# Notebook: a nanobody against an NLP/P60 family protein from Vibrio

The target was an NLP/P60 family protein from Vibrio, and the sequence used may be one domain of it. Proteins of this family commonly cut peptides in the bacterial cell wall. The binder was a nanobody of 118 residues. Structures and binding effects alike were computed with a model, not measured. Numbering runs sequentially along each chain as shown.

Target sequence: MKHTGTQTLVTLVAVFLLTACASGPENNPRAKVNIKKIDVQLESHVSSKKTDELFHFYKIWHKTPYRYGGTTHKGVDCSGFVQIAFAQLFHQSIPRTTHLQSHIGTPIDYDDRQYGDLVFFKTGFNTLHVGFYLEDNSFMHASSSKGVIISRMDSPYWADTFWQVRRVN

Starting nanobody, the first parent sequence: QVQLVQSGGGLVQAGGSLRLSCAASVRISSILSMGWYRQAPGKQRELVADIANNGIIYYADSGKGRFTISRDNAKNTVYLQMNRLKPEDTAVYYCHADDRGSSGNIAWGQGTQVTVSS

Predicted structure:
């Protein structure tokens, strides 16, 4: 079943219209702890190779500041970061902007989300945000206030703004 | 406001080639992405190709391997080279530019007809 609640928070997110992607739950302690969960999952040989690549990618990009239109370590926006992640982690190209990304691949029910799925949020009036799903309700994205971080989809803000999941393969 | 002017298109036999052009009213290096959608009769508009401001390119499966998107910053123009055209490529092709990112504010060209005869 899809989890949607974005309409009730549109006006609050509008205060951050200058950013393409609204600030997520900055005070969410689960988002800060999720880095350790990824580190712990380096135990099996096959799983640890993929977890090593993800961990290494996150170590390089973590805290990269948010910059509208950005695609470098000096700053990224949400869709630019996800585009880089898809190229480096999944060896797939995706389009540059969140609007374009929201129309590729196939729609996936919320409960069927898997590692590498695109996750989208409506964070303001006509404003979209994107990240990619990891596991255990966690996703990686460029937050407008915190830069590149891992956040939880079931936190109040992200749960209320959730829109859709898409799988590119 | 970005304004987009398209040229190219027309009628071609299957197996032939066409090159579409899209000139922008602003420097294309300042636009996050440019590319093409197409719309066949009775079908939804679909993304064909996208070139990002950082040079990353996306192709939809329908044209992958046959279509090439490129840009010329000096001419403020993006090109779609379409080779080995098939009748199912028949559509109106719309250039797009997205200079706002996640706001959903996409500028569109006027459209150009591509017709591929069997």
């Amino acid at each position: 079943m899809k989890h949607t609640g974005t309409q009730t928070l549109v006006t609050l997110v509008a205060v951050f219209l200058l950013t393409a992607c609204a600030s997520g739950p900055e005070n969410n302690p689960r988002a800060k702890v999720n880095i350790k969960k990824i580190d712990v999952q380096l135990e099996s040989h096959v799983s640890s190779k993929k977890t090593d690549e993800l961990f290494h990618f996150y170590k390089i990009w973590h805290k990269t500041p948010y910059r509208y239109g950005g695609t470098t370590h000096k700053g990224v926006d949400c869709s630019g970061f996800v585009q880089i992640a898809f190229a480096q982690l999944f060896h797939q190209s995706i389009p540059r902007t969140t609007h374009l990304q929201s129309h590729i691949g196939t729609p996936i029910d919320y409960d069927d989300r898997q590692y590498g799925d695109l996750v989208f949020f409506k964070t303001g009036f006509n404003t979209l945000h994107v990240g990619f799903y990891l596991e255990d309700n966690s996703f990686m994205h460029a937050s407008s206030s915190k830069g590149v971080i891992i956040s939880r989809m079931d936190s109040p803000y992200w749960a209320d703004t959730f829109w859709q999941v898409r799988r590119v393969n | 406001q970005v304004q987009l002017v398209q040229s190219g298109g027309g009628l071609v036999q299957a197996g032939g080639s066409l090159r579409l052009s899209c000139a922008a009213s602003v420097r294309i290096s300042s636009i996050l992405s440019m590319g093409w959608y197409r719309q066949a009769p009775g079908k939804q508009r679909e993304l064909v190709a996208d070139i990002a401001n950082n040079g990353i390119i996306y192709y939809a499966d329908s044209g992958k391997g046959r279509f090439t998107i490129s840009r010329d910053n000096a001419k403020n123009t993006v090109y779609l080279q379409m080779n080995r055209l098939k009748p199912e490529d028949t559509a109106v092709y719309y250039c797009h530019a997205d200079d706002r990112g996640s706001s959903g504010n996409i500028a569109w060209g006027q459209g150009t007809q591509v017709t591929v005869s069997s």

## The site

The modelled site on the target mixed several surfaces. Ile94, Pro95, Leu100 and Ile104 formed a greasy patch. Arg96 offered a positive charge and Asp77 a negative one. Tyr68, Gly69, Thr97 and Thr98 lay along the middle, and His99, Asn126 and Leu128 made up another edge.

In the starting pose, the binder's CDR2 covered the greasy patch and Arg96, while its CDR3 ran past Tyr68 and Thr97 towards Asn126 and Leu128. Leu32 in CDR1 rested on the target's Gly69 and Thr97.

## Candidate 1: positions 52, 58 and 100

The swaps were alanine 52 to proline and tyrosine 58 to serine, both in CDR2, and arginine 100 to leucine in CDR3. Re: these three swaps on this binder, the prediction was much looser binding, so the parent sequence stayed.

In the parent, Ala52 touched the target's Arg96, Tyr58 covered Ile94, Pro95 and Ile104, and the backbone of Arg100 hydrogen-bonded to Tyr68. The model could not place the variant with confidence, so there were no new contacts to read. One likely factor was that serine is too small and polar to replace tyrosine's ring on a greasy patch.

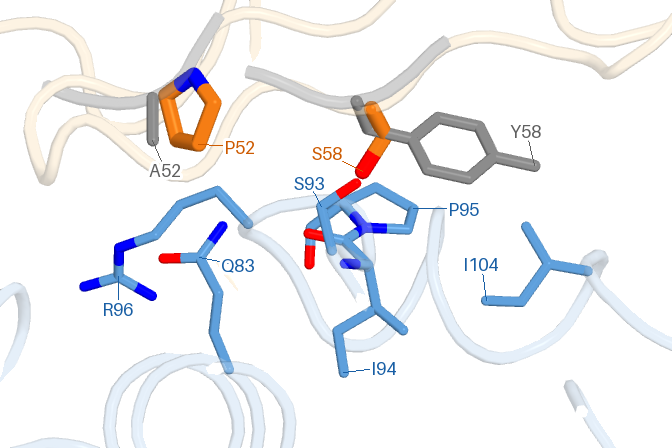
Tyrosine 58 to serine and alanine 52 to proline, with the variant laid onto the earlier pose near target residues Ile94, Pro95, Arg96 and Ile104; the old side chains are gray, the new ones orange and the target's residues blue. Dashes in these pictures mark polar contacts in a single prediction; some don't hold up in repeat predictions, and the text doesn't count them.

## Candidate 2: positions 50, 52 and 100

Here aspartate 50 went to tyrosine and alanine 52 to serine in CDR2, with arginine 100 to phenylalanine in CDR3. As long as these swaps were included, the binder was expected to underperform the parent sequence by a wide margin. The parent was kept.

Asp50 had rested on the target's Pro95 and Leu100, and its side chain had hydrogen-bonded to the backbone of Arg96. Again the variant had no reliable placement, so the cause could not be traced to one swap. Tyrosine is far bulkier than aspartate, and crowding at position 50 may have contributed.

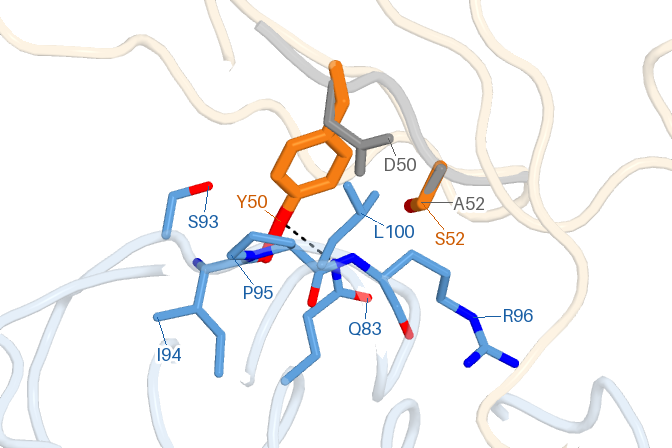
Aspartate 50 to tyrosine and alanine 52 to serine, beside target residues Pro95, Arg96 and Leu100.

## Candidate 3: positions 32 and 103

Leucine 32 to lysine in CDR1, together with serine 103 to proline in CDR3, was predicted to weaken binding to the target. The parent sequence did not change.

Lys32 formed a salt bridge with the target's Asp77, but it also sat close to Arg96, which carries the same charge. Pro103 touched Tyr68, and the backbone hydrogen bond from Ser103 to Asn126 was gone. Hydrogen bonds from the binder's Asp99 to Tyr68 and from Ser102 to Leu128 disappeared too. The repulsion from Arg96 probably offset some of what the salt bridge offered.

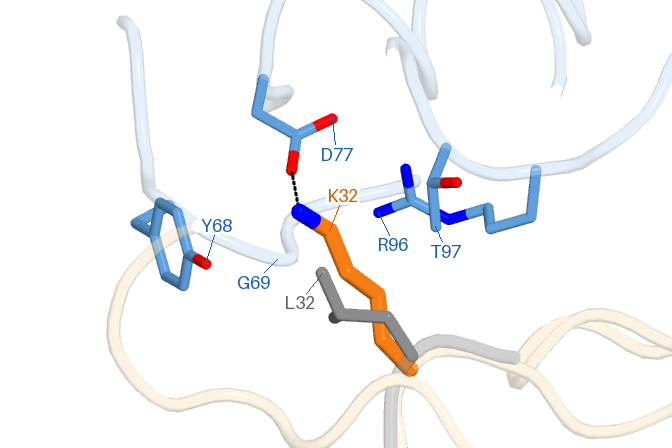
Leucine 32 to lysine, near target residues Asp77, Arg96 and Thr97.

## Candidate 4: positions 100, 102 and 104

Three CDR3 residues became aspartate: arginine 100, serine 102 and glycine 104. With these swaps in place, the model had the target engaged far worse than by the parent sequence, which was retained.

Asp100 kept the backbone hydrogen bond to the target's Tyr68 and also lay against that residue. Asp102 gained a hydrogen bond to Tyr66 but came close to Asp77. Asp104 rested on Asn126 and Leu128, where glycine had made only slight contact, and Ser103 lost its backbone hydrogen bond to Asn126. Like charges at Asp102 and Asp77 were a plausible part of the cost.

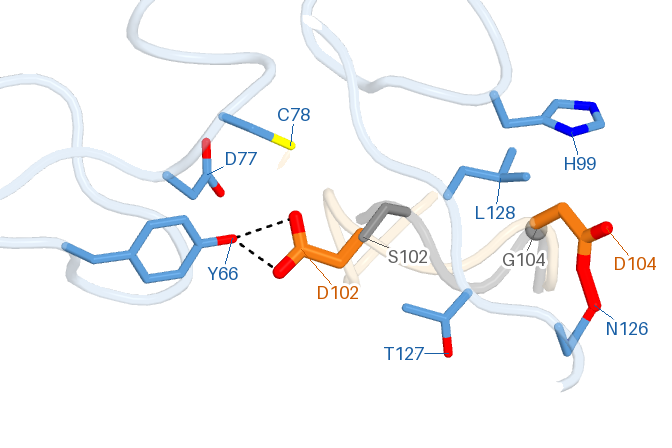
Serine 102 to aspartate and glycine 104 to aspartate, near target residues Tyr66, Asp77, Asn126 and Leu128.

## Candidate 5: positions 32 and 100

This candidate paired leucine 32 to proline in CDR1 with arginine 100 to aspartate in CDR3. Predicted binding to the target after the two swaps: improved, tentatively. It became the new parent sequence.

The pose shifted. Pro32 now rested on the target's Arg96 rather than on Gly69 and Thr97. Asp100 hydrogen-bonded to Ser79 and Thr98, despite lying near the like-charged Asp77, and the binder's Asp99 gained contact with Tyr68. In exchange, Tyr37, Leu47 and His96 let go of the greasy patch. The new polar contacts of Asp100 may have outweighed those losses, though the two swaps were not separated.

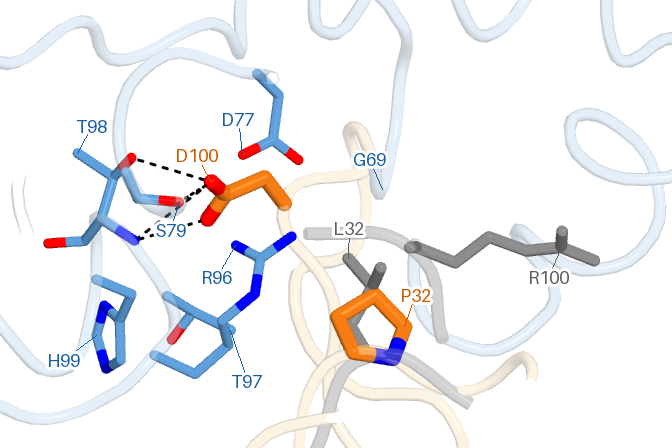
Arginine 100 to aspartate and leucine 32 to proline, with the old binder laid onto the new pose near target residues Asp77, Ser79, Arg96 and Thr98.

## Candidate 6: positions 53, 56 and 101

Asparagine 53 to aspartate and isoleucine 56 to valine changed CDR2, and glycine 101 to tyrosine changed CDR3. Against the parent sequence, this variant was predicted to win on affinity, and all three swaps were carried forward.

Asn53 had hydrogen-bonded to the target's Arg96 and to the backbone of Gly69; Asp53 now only grazed Arg96. Val56 kept the contact with Gln83. Tyr101 lay against Tyr68, Gly69 and Arg96, and its backbone hydrogen-bonded to Tyr68 and Thr98. The pose shifted again, and the binder's Tyr37 reached Leu100 and His103. Tyrosine's large ring, where glycine had no side chain, is the likeliest source of the added contact.

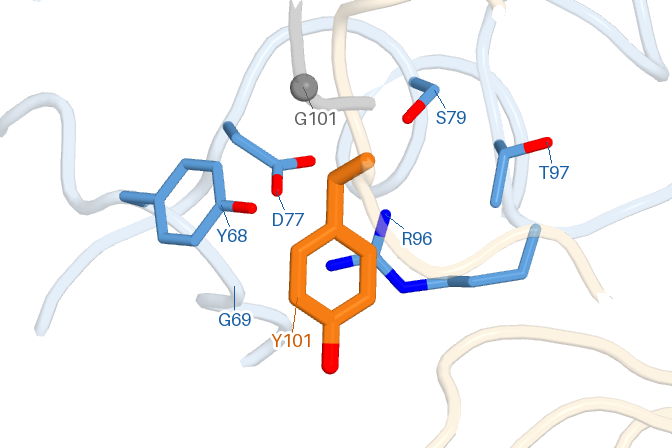
Glycine 101 to tyrosine, with the old binder laid onto the new pose near target residues Tyr68, Gly69 and Arg96.

## Candidate 7: positions 50 and 52

Both swaps fell in CDR2: aspartate 50 to threonine and alanine 52 to glycine. Re: this pair on this binder, tighter binding was predicted. The result became the parent sequence.

Thr50 kept Asp50's contact with the target's Leu100. Gly52 made less contact with Arg96 than Ala52 had. Elsewhere, the binder's Asp53 now formed a salt bridge with Arg96, and the backbone of Gly104 hydrogen-bonded to Asn126, while Tyr37 lost His103. The new pairing of opposite charges may have helped, but the contacts do not show which swap mattered.

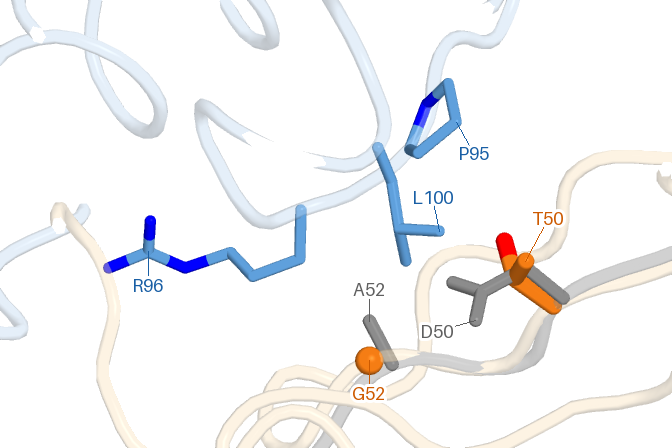
Aspartate 50 to threonine and alanine 52 to glycine, near target residues Pro95, Arg96 and Leu100.

## Candidate 8: positions 52, 54 and 58

CDR2 took three swaps: glycine 52 to aspartate, asparagine 54 to aspartate and tyrosine 58 to methionine. As long as they were included, the binder was predicted to fall far short of the parent sequence, which stayed in place.

Asp52 touched the target's Arg96, yet the salt bridge from Asp53 to that residue was lost. Asp54 no longer held Gln83, to which Asn54 had hydrogen-bonded. Met58 reached Ser93 and Pro95 but gave up Ile94 and Ile104. Methionine has no aromatic ring, which may explain its poorer cover of the patch.

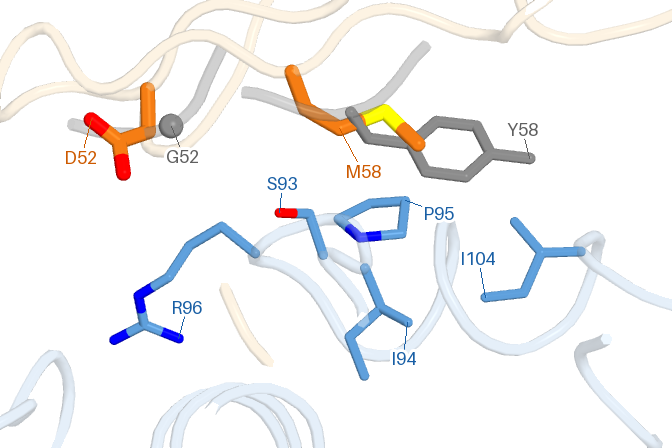
Tyrosine 58 to methionine and glycine 52 to aspartate, near target residues Ile94, Pro95, Arg96 and Ile104.

## Candidate 9: positions 100 and 105

Aspartate 100 to glycine and asparagine 105 to valine, both in CDR3, were predicted to weaken binding to the target. The parent sequence was unchanged.

Asp100 had hydrogen-bonded to the target's Tyr68, and Asn105 to Asn126. Both bonds vanished, as did some of Tyr101's contact with Gly69 and Arg96; a new hydrogen bond from the binder's Asp98 to His99 did not make up for it. Neither glycine nor valine has a side chain that can hydrogen-bond, which fits the result.

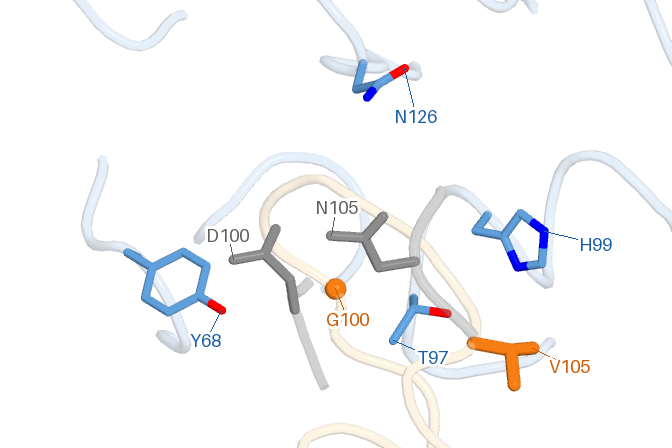
Aspartate 100 to glycine and asparagine 105 to valine, near target residues Tyr68, Thr97, His99 and Asn126.

## Candidate 10: positions 32 and 53

Proline 32 to leucine in CDR1 was joined by aspartate 53 to serine in CDR2. With both in place, the target was predicted to be engaged about as well as by the parent sequence, so the parent was kept.

Leu32 lay against the target's Tyr68, Arg96 and Thr97, where Pro32 had made little contact. Ser53 lost the salt bridge to Arg96 and touched nothing steadily. Leucine's larger greasy surface may have made up for the missing charge pair.

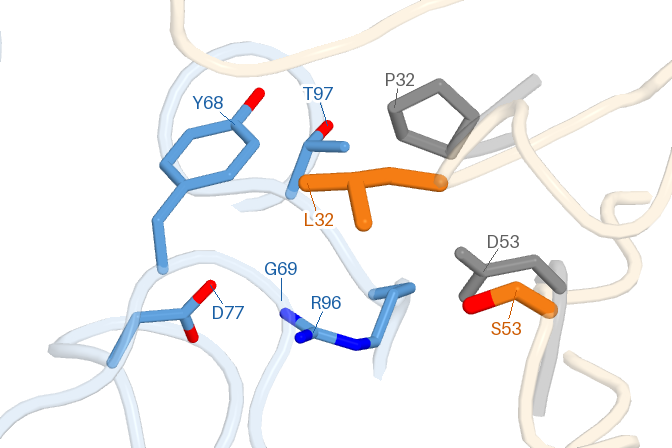
Proline 32 to leucine and aspartate 53 to serine, near target residues Tyr68, Arg96 and Thr97.

## Candidate 11: positions 54 and 100

The swaps were asparagine 54 to phenylalanine in CDR2 and aspartate 100 to leucine in CDR3. Predicted binding to the target afterwards: reduced, tentatively. The parent sequence remained.

Phe54 lost the hydrogen bond to the target's Gln83 and only brushed Thr71. Leu100 lost the one to Tyr68, and the salt bridge from the binder's Asp53 to Arg96 also broke. Two greasy side chains had replaced two polar ones without gaining firm contacts, a likely reason for the drop.

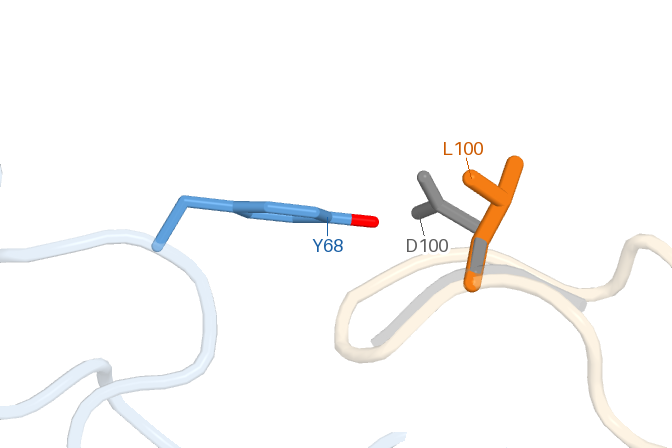
Aspartate 100 to leucine, near target residue Tyr68.

## Candidate 12: positions 58 and 104

Tyrosine 58 to phenylalanine in CDR2 came with glycine 104 to isoleucine in CDR3. Against the parent sequence, the variant was predicted to tie on affinity, and it was not carried forward.

Phe58 kept all three of Tyr58's contacts, with the target's Ile94, Pro95 and Ile104. Ile104 of the binder touched His99 and Leu128 and still hydrogen-bonded to Asn126 through its backbone. The aromatic ring at 58 appears to matter more than tyrosine's hydroxyl.

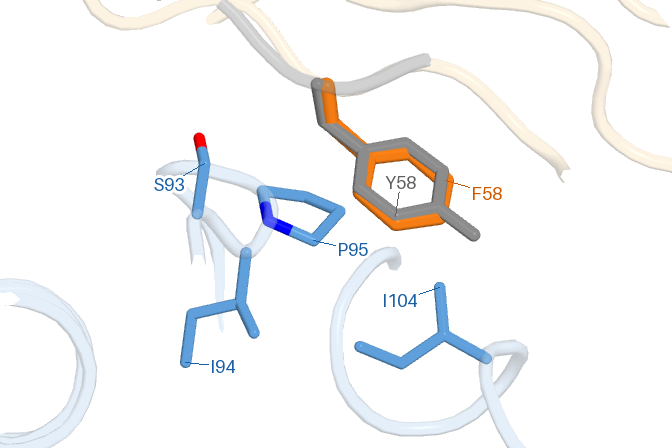
Tyrosine 58 to phenylalanine, near target residues Ile94, Pro95 and Ile104.

## Candidate 13: positions 54, 58 and 104

Asparagine 54 to leucine and tyrosine 58 to aspartate altered CDR2, and glycine 104 to serine altered CDR3. Re: this trio on this binder, much looser binding was predicted. The parent sequence held.

Ser104 gained contacts with the target's Asn126 and Leu128. Leu54, however, gave up Gln83 for Thr71, and Asp58 kept only Pro95 of the greasy patch. The salt bridge between the binder's Asp53 and Arg96 was lost as well. A charged side chain suits a greasy patch poorly, so Asp58 was a probable contributor.

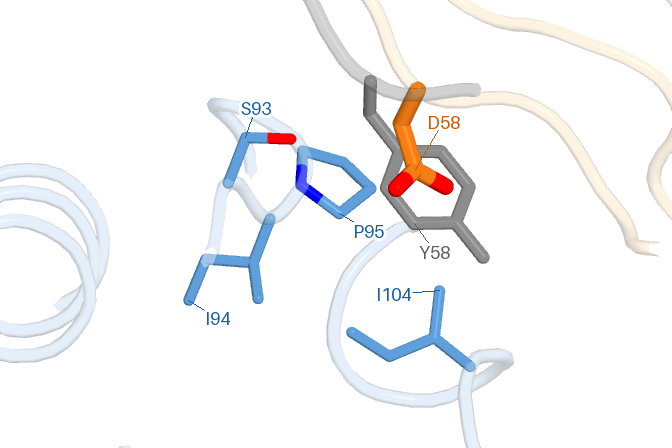
Tyrosine 58 to aspartate, near target residues Ile94, Pro95 and Ile104.

## Candidate 14: positions 100 and 104

In CDR3, aspartate 100 went to isoleucine and glycine 104 to threonine. As long as both were included, the binder was expected to underperform the parent sequence, which was kept.

Ile100 touched the target's Tyr68 and Asp77 and gained backbone hydrogen bonds to Thr98. It lost the side-chain hydrogen bond to Tyr68, Thr104 lost the backbone one to Asn126, and Tyr101 came away from Gly69 and Arg96. Isoleucine cannot replace aspartate's polar contact, which may be part of the cost.

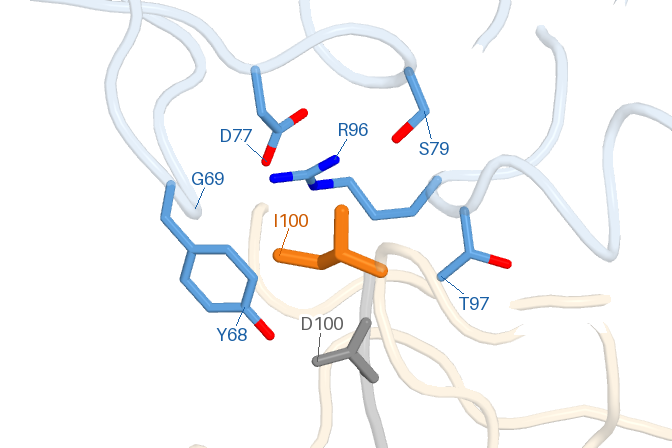
Aspartate 100 to isoleucine, near target residues Tyr68, Asp77, Arg96 and Thr97.

## Candidate 15: positions 56 and 100

Valine 56 to isoleucine in CDR2 was combined with aspartate 100 to tryptophan in CDR3. The pair was predicted to weaken binding to the target severely, and the parent sequence stood.

Ile56 kept Val56's contact with the target's Gln83. Trp100 lay on Gly69 and Arg96, but the hydrogen bond to Tyr68 was gone, along with Gly104's to Asn126. A large ring in place of a small acid may have fitted badly, though the contacts do not fully explain so large a fall.

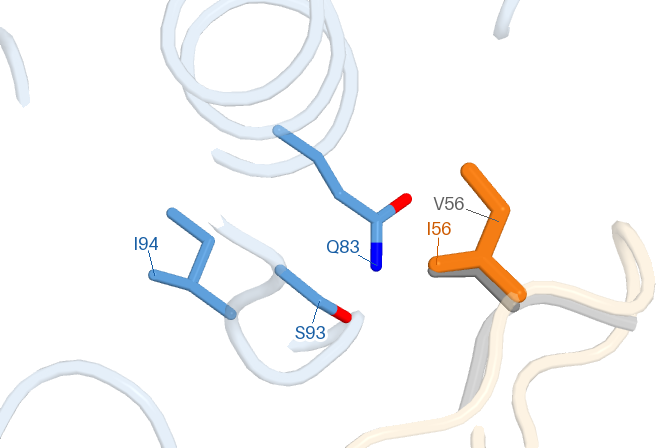
Valine 56 to isoleucine, near target residues Gln83, Ser93 and Ile94.

## The best design

The parent sequence that came out of candidate 7 was the overall best, predicted to bind far better than the starting nanobody. It carried proline 32, threonine 50, glycine 52, aspartate 53, valine 56, aspartate 100 and tyrosine 101.

Final design: QVQLVQSGGGLVQAGGSLRLSCAASVRISSIPSMGWYRQAPGKQRELVATIGDNGVIYYADSGKGRFTISRDNAKNTVYLQMNRLKPEDTAVYYCHADDDYSSGNIAWGQGTQVTVSS

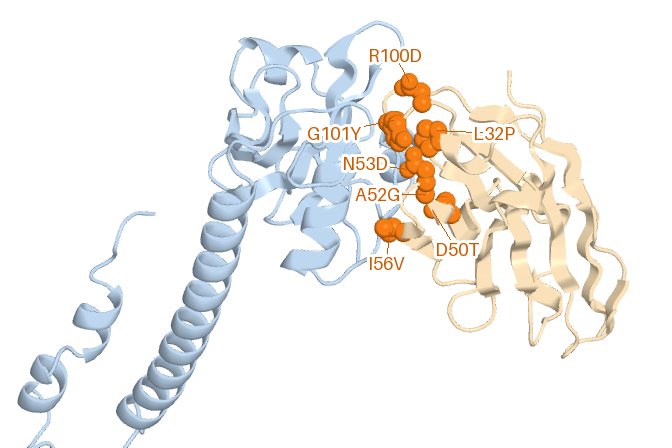
The whole final complex, with the target pale blue, the binder pale orange and the side chains that differ from the start shown as orange spheres.

## What this target wants from a binder

The predictions favor an aromatic residue at binder position 58, over the target's Ile94, Pro95 and Ile104. Tyrosine and phenylalanine served about equally, while serine, methionine and aspartate all appeared in candidates that fell far behind.

At position 100 they favor aspartate, which can hydrogen-bond to Tyr68. Once it was in place, glycine, leucine, isoleucine and tryptophan all came with losses, though always beside another swap. Aspartate there was not enough by itself: it also appeared in a poor candidate with aspartates at 102 and 104. Extra negative charge near Asp77 is best added cautiously.

Tyrosine at 101 looks useful for its broad contact with Tyr68, Gly69 and Arg96, but it was tried only once, in company. Asparagine at 54, which holds Gln83, is worth keeping, since aspartate, phenylalanine and leucine each came with a decline. Asparagine at 105 has similar but thinner support.

Other positions seem more forgiving. Position 32 accepted proline or leucine, whereas lysine near Arg96 came with a loss. Aspartate at 53 can pair with Arg96, yet serine there, alongside leucine 32, cost nothing overall. Small residues look safest at 50 and 52, and position 104 tolerated isoleucine as well as glycine. Because most swaps came in groups, these lessons are leads to test one at a time.